Designing a minibinder against a Fic family protein

How does a small protein grip a surface where greasy side chains lie among negative charges? It must cover the nonpolar patch without stripping water from carboxylates that get no partner in return. That is the problem at this site on a Fic family protein from Burkholderia ubonensis, where leucines and valines sit beside glutamates and an aspartate.

Target sequence: MKPDALRELILEVCAVEALSLRELATLLDRAPDFIRTQYIRPLVVAGSIVPEFPDRPSHPAQRYRKI

Starting binder, 87 residues: QEEDEDYDKILKIEVKVKSKSEATRILAFILAILIASWRSGKKVKKYVFIINGREYELELKNGKNSPSQLRLLVKFYLKVKAELLKQ

Every structure and every effect on binding described here comes from computation, not from experiment.

The binder starts with two helices against the target. On helix 1, L31 and I35 cover the target's V13 and V16, while R39 pairs with the target's E17 and E23. On helix 2, L70, V74, Y77 and L78 share the target's L9 and L27 between them, and R71 and K81 meet acidic side chains. Each mutant is made from the best design so far, the parent, and compared with it.

1. Q: Does A28→K, in helix 1, affect how the binder binds? A: It seems to: predicted binding weakens sharply. Neither alanine nor lysine holds a steady contact with the target, so contacts don't explain the loss. Perhaps a long, charged side chain fits poorly within the binder here.

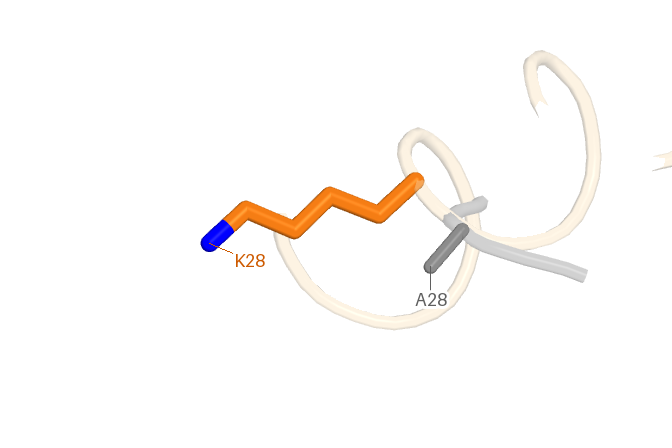
A28→K, with the old side chain gray and the new one orange; target residues, blue in these close-ups, are too distant to appear here. The close-ups each come from a single predicted structure, whose polar contacts are dashed; the text follows the consensus of the predictions, so the two can differ.

2. Q: True or false: with L31→N, the binder no longer binds as well as the parent. A: True, it is predicted to bind far less well. The helix 1 leucine rests against the target's E12, V13 and V16, while the mutant cannot be placed with confidence. A polar amide is probably a poor cover for two valines.

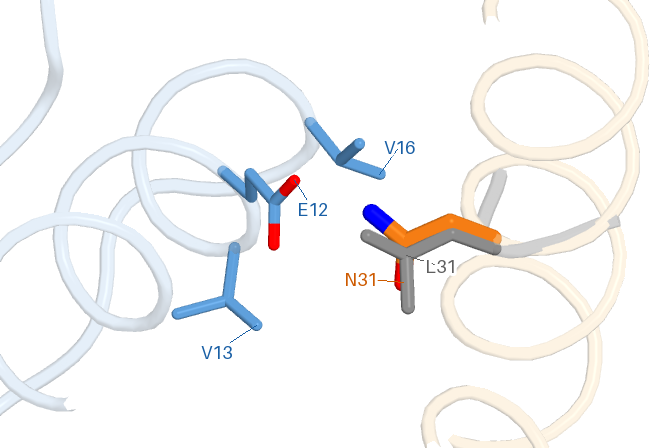
L31→N, laid onto the parent's pose beside the target's E12, V13 and V16.

3. Q: Is A36→R an upgrade over the parent? A: Yes, a predicted upgrade, and this mutant becomes the parent. Alanine has no lasting contact, but arginine reaches from helix 1 to the target's V16 and E17. Its length and positive charge plausibly suit this acidic edge. The gain comes even though the binder's L31 leaves the target's V16, and its R39 loses the salt bridge to the target's E17.

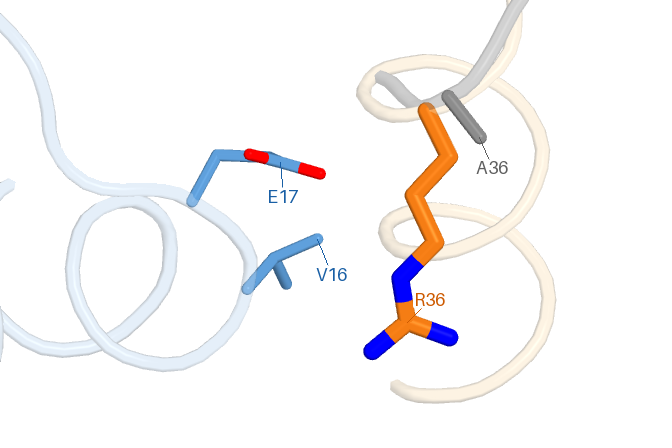
A36→R, with the target's V16 and E17.

4. Q: Is the K9→G mutant better, worse or the same? A: Much worse in predicted binding. This lysine lies in a binder loop with no steady hold on the target, yet the mutant has no reliable pose. The contacts offer no reason, though glycine might loosen the binder's fold.

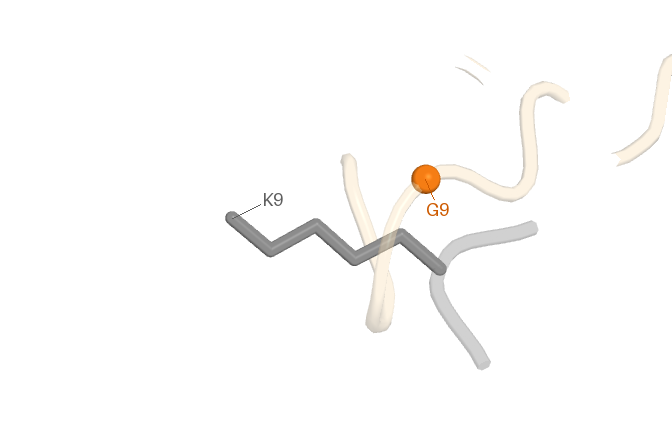
K9→G, laid onto the parent's pose, with no target residue near enough to draw.

5. Q: Now that the parent carries R36, does A28→K affect binding? A: It appears to: computed binding again falls steeply. The alanine still has no steady target partner, and this time the lysine mutant cannot be confidently positioned. Two losses on different parents suggest that this spot on helix 1 tolerates bulk or charge poorly.

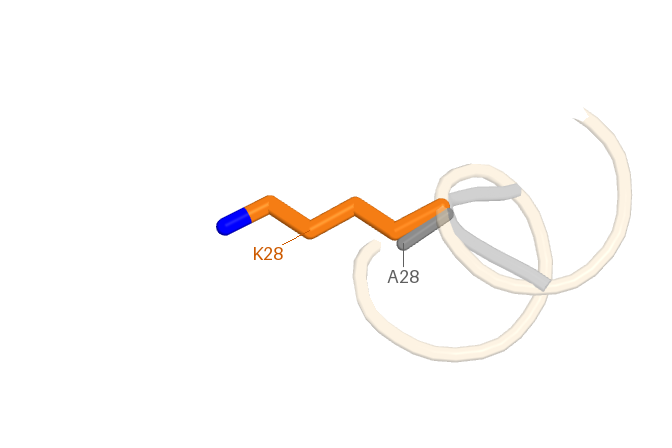
A28→K, overlaid on the parent's pose, with no target residue in drawing range.

6. Q: True or false: with V48→I and V74→R together, the binder binds less well than the parent. A: False; it is predicted to bind better, and both mutations are kept. Position 48, in strand 2, has no steady target contact before or after. On helix 2, valine touches the target's L9 and L27, whereas arginine lies against L27 and hydrogen-bonds to its backbone. Elsewhere, the binder's R39 regains its bridge to the target's E17, its L70 meets the target's T26, and its R71 loses the bridge to the target's D29. The new hydrogen bond is a tempting explanation, but this pair cannot tell us which mutation helps.

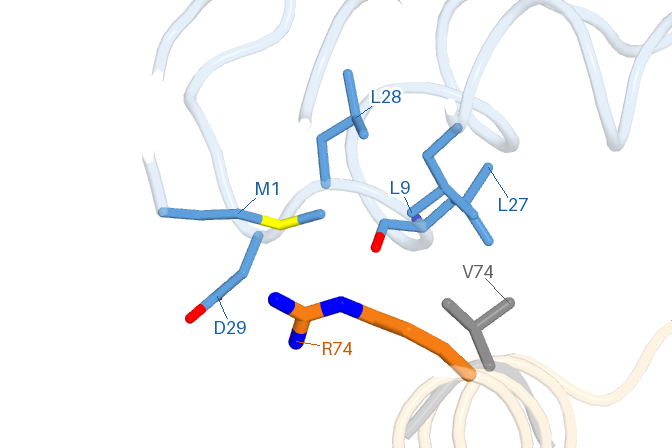
V74→R, with the target's M1, L9, L27, L28 and D29.

7. Q: Is L78→G an upgrade? A: No, it is a large downgrade in modelled binding. Leucine reaches from helix 2 to the target's M1 and L9; with glycine, no dependable pose emerges. Removing the side chain likely costs both nonpolar contact and helix stability.

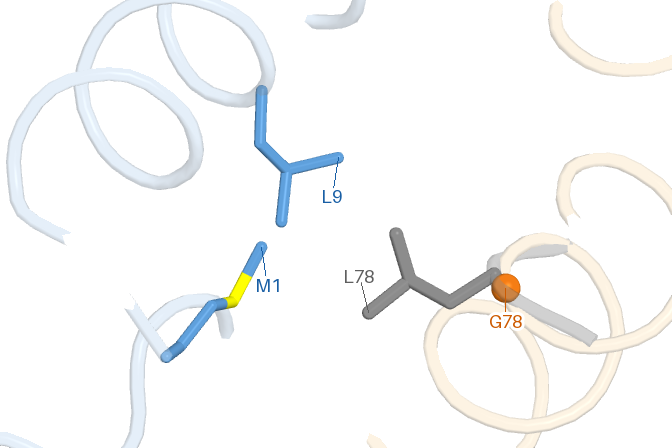
L78→G, laid onto the parent's pose near the target's M1 and L9.

8. Q: Does R71→D leave binding better, worse or the same? A: Far worse, by prediction. In this parent the helix 2 arginine leans on the target's T26, and the mutant's placement is uncertain. Aspartate may be too short for that contact, and it brings negative charge toward an acidic surface.

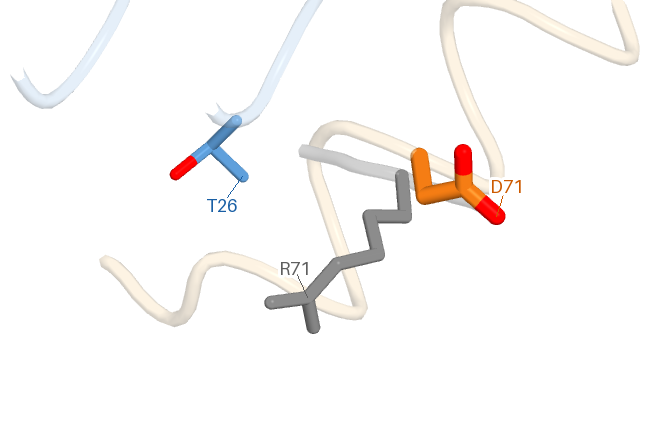
R71→D, overlaid on the parent's pose beside the target's T26.

9. Q: Do E3→K and S40→E together affect binding? A: They seem to: predicted binding weakens greatly. Neither loop position 3 nor helix 1 position 40 steadily touches the target, before or after. Yet the binder's A32, I35 and R36 all leave the target's V16. Its L31, R36 and P67 gain contacts with the target's V16, E17 and T26, respectively. That rearrangement may be the cost, but we cannot assign it to either mutation.

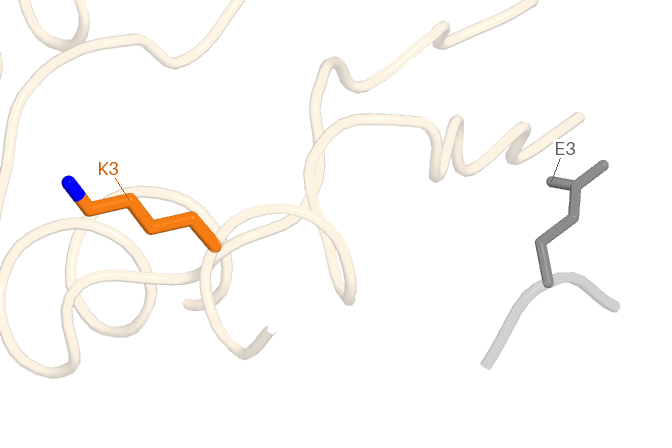
E3→K, with the parent laid onto the mutant's pose and no target residue close enough to show.

10. Q: True or false: with A32→I, the binder no longer matches the parent. A: True, it is expected to bind far less well. The helix 1 alanine sits directly against the target's V16, and the isoleucine mutant finds no convincing pose. A methyl group probably fills the available space, so a branched side chain would crowd the partners apart.

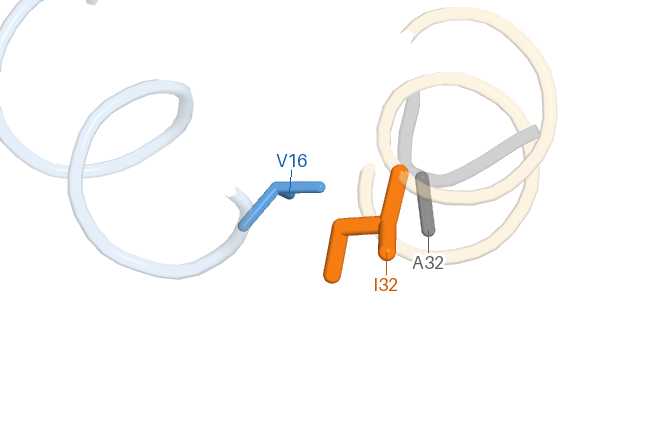
A32→I, laid onto the parent's pose beside the target's V16.

11. Q: Is Y77→R an upgrade over the parent? A: No, it is a steep predicted downgrade. The helix 2 tyrosine lies on the target's L9 and E12 and hydrogen-bonds to E12. Arginine instead bonds to the backbone of the target's L27 and L28, near the like charge of the target's R30. The binder shifts: its T24 and L27 gain contacts, but its L31 leaves the target's E12 and its R74 loses the bond to the target's L27. Tyrosine's ring and hydroxyl seem better matched to this half greasy, half acidic spot.

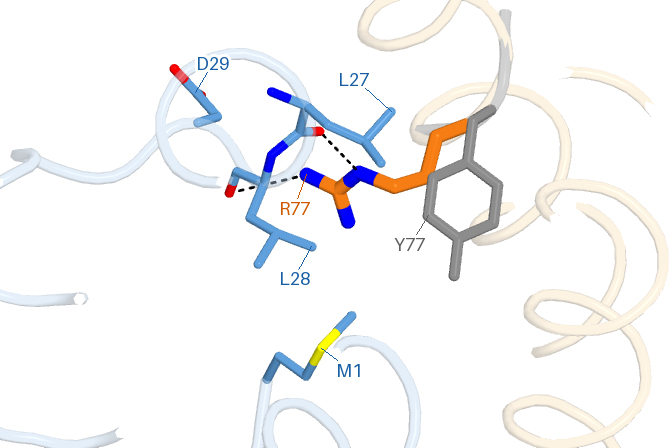
Y77→R, with the parent laid onto the mutant's pose, near the target's M1, L27, L28 and D29.

12. Q: Is the K81→D mutant better, worse or the same? A: Much worse, as computed. The helix 2 lysine forms salt bridges with the target's E8 and E12, while the aspartate mutant has no trustworthy pose. Reversing the charge presumably turns attraction into repulsion.

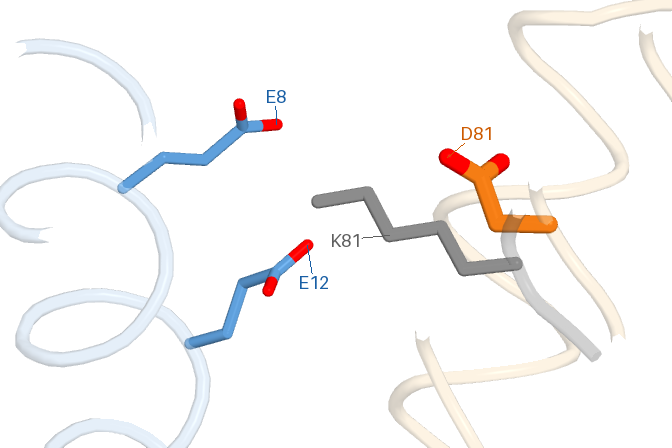
K81→D, overlaid on the parent's pose beside the target's E8 and E12.

13. Q: Does K75→D affect binding? A: It seems to: predicted binding improves, and this mutant becomes the parent. Neither residue at this helix 2 position holds a target contact, but the neighbouring R74 gains a hydrogen bond to the backbone of the target's T26. Swapping a positive neighbour for a negative one may help orient that arginine.

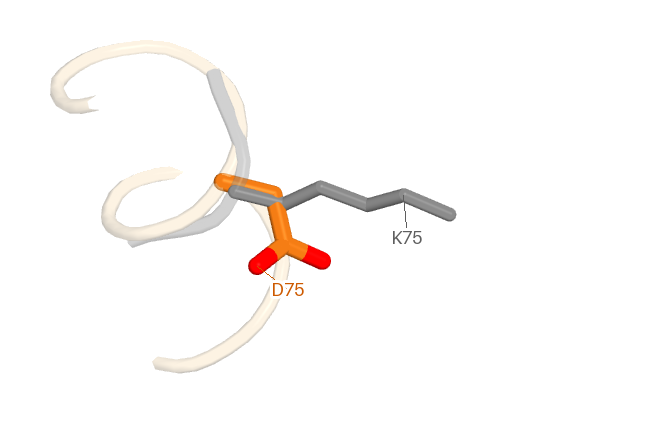
K75→D, with no target residue near enough to draw.

14. Q: True or false: with K81→R, the binder no longer binds as well as the parent. A: True, it is predicted to bind less well, though the loss is milder than with aspartate. Arginine keeps both salt bridges, to the target's E8 and E12, so the contacts don't account for the difference. Lysine's compact charged tip may simply fit better.

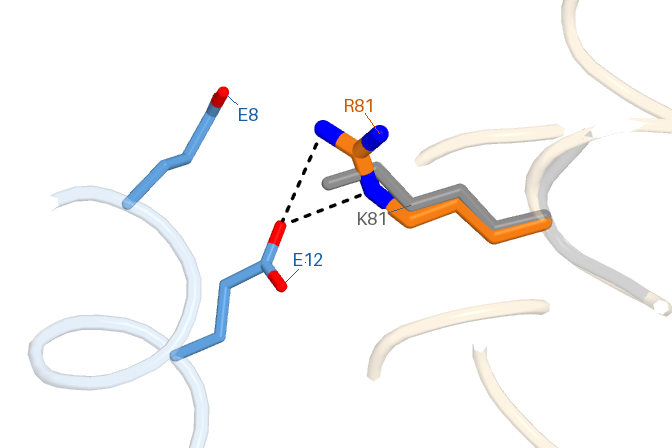
K81→R, with the target's E8 and E12.

15. Q: Is K81→Y an upgrade? A: No, it is a major downgrade in computed binding. Tyrosine gives up the bridges to the target's E8 and E12 and touches the target's M1 instead. The pose moves, and among other changes the binder's L31, R71 and R74 lose the target's E12, T26 and L9, respectively. A positive charge here probably helps hold the binder in place.

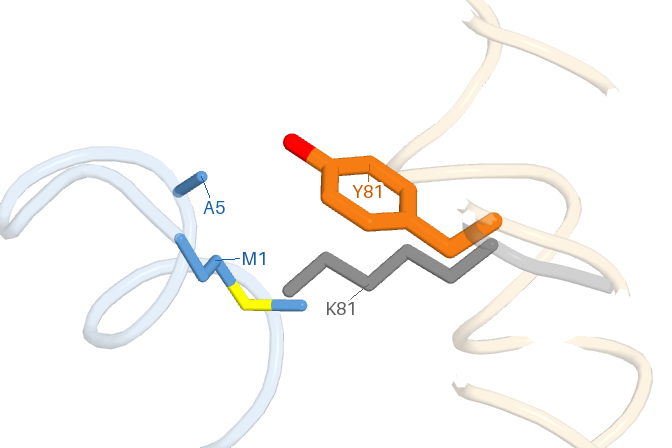
K81→Y, with the parent laid onto the mutant's pose, near the target's M1 and A5.

16. Q: Is the R74→L mutant better, worse or the same as the parent? A: Far worse in predicted binding. Both side chains touch the target's L9 and L27, but only arginine hydrogen-bonds to the backbone of the target's T26 and L27 and pairs with its D29. Other contacts rearrange too, with the binder's I35 and R36 leaving the target's V16. Since this mutation stands alone, it suggests that arginine's polar contacts matter, and valine could not make them either.

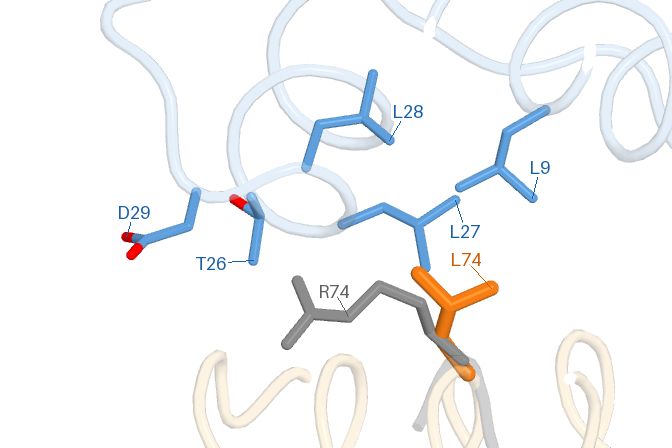
R74→L, with the target's L9, T26, L27, L28 and D29.

The best design is mutant 13, which carries A36→R, V48→I, V74→R and K75→D. Its interface is modelled with confidence, and it is predicted to bind far better than the starting design.

Final sequence: QEEDEDYDKILKIEVKVKSKSEATRILAFILAILIRSWRSGKKVKKYIFIINGREYELELKNGKNSPSQLRLLRDFYLKVKAELLKQ

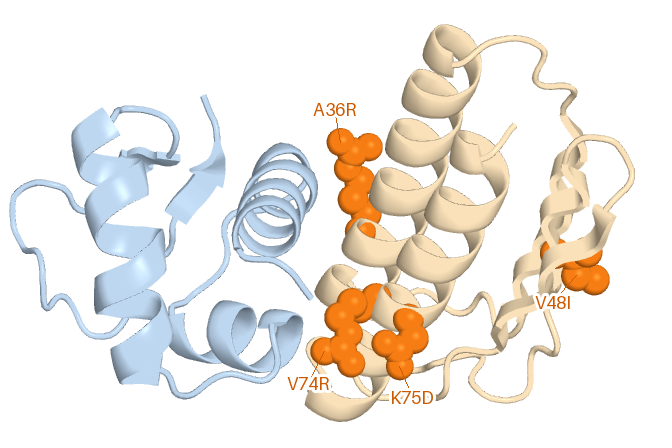
The whole final complex, with the target pale blue, the binder pale orange and the side chains that differ from the start as orange spheres.

So what does this target want from a binder? The predictions favor a nonpolar centre bordered by well-placed positive charges. On helix 1, that means a greasy L31 and a small A32 which, with I35, cover the target's V13 and V16, and an arginine at 36 alongside. The binder's W38 and R39 meet the target's E23, and R39 also its E17, though neither they nor I35 are tested by mutation. On helix 2, the predictions favor R71 against the target's T26, R74 reaching the target's backbone and D29, Y77 spanning the target's L9 and E12, and L78 on the target's M1. At binder position 81 they prefer lysine, even over arginine, for the target's E8 and E12.

They disfavor a polar amide at binder position 31, bulk at 32, acids at 71 or 81, a purely greasy residue at 74, arginine at 77 and glycine at 78. Positions without steady target contact matter too: lysine at 28 and glycine at 9 are both costly, while aspartate at 75 helps. Even against this acidic site, the predictions reward positive charge only in particular places.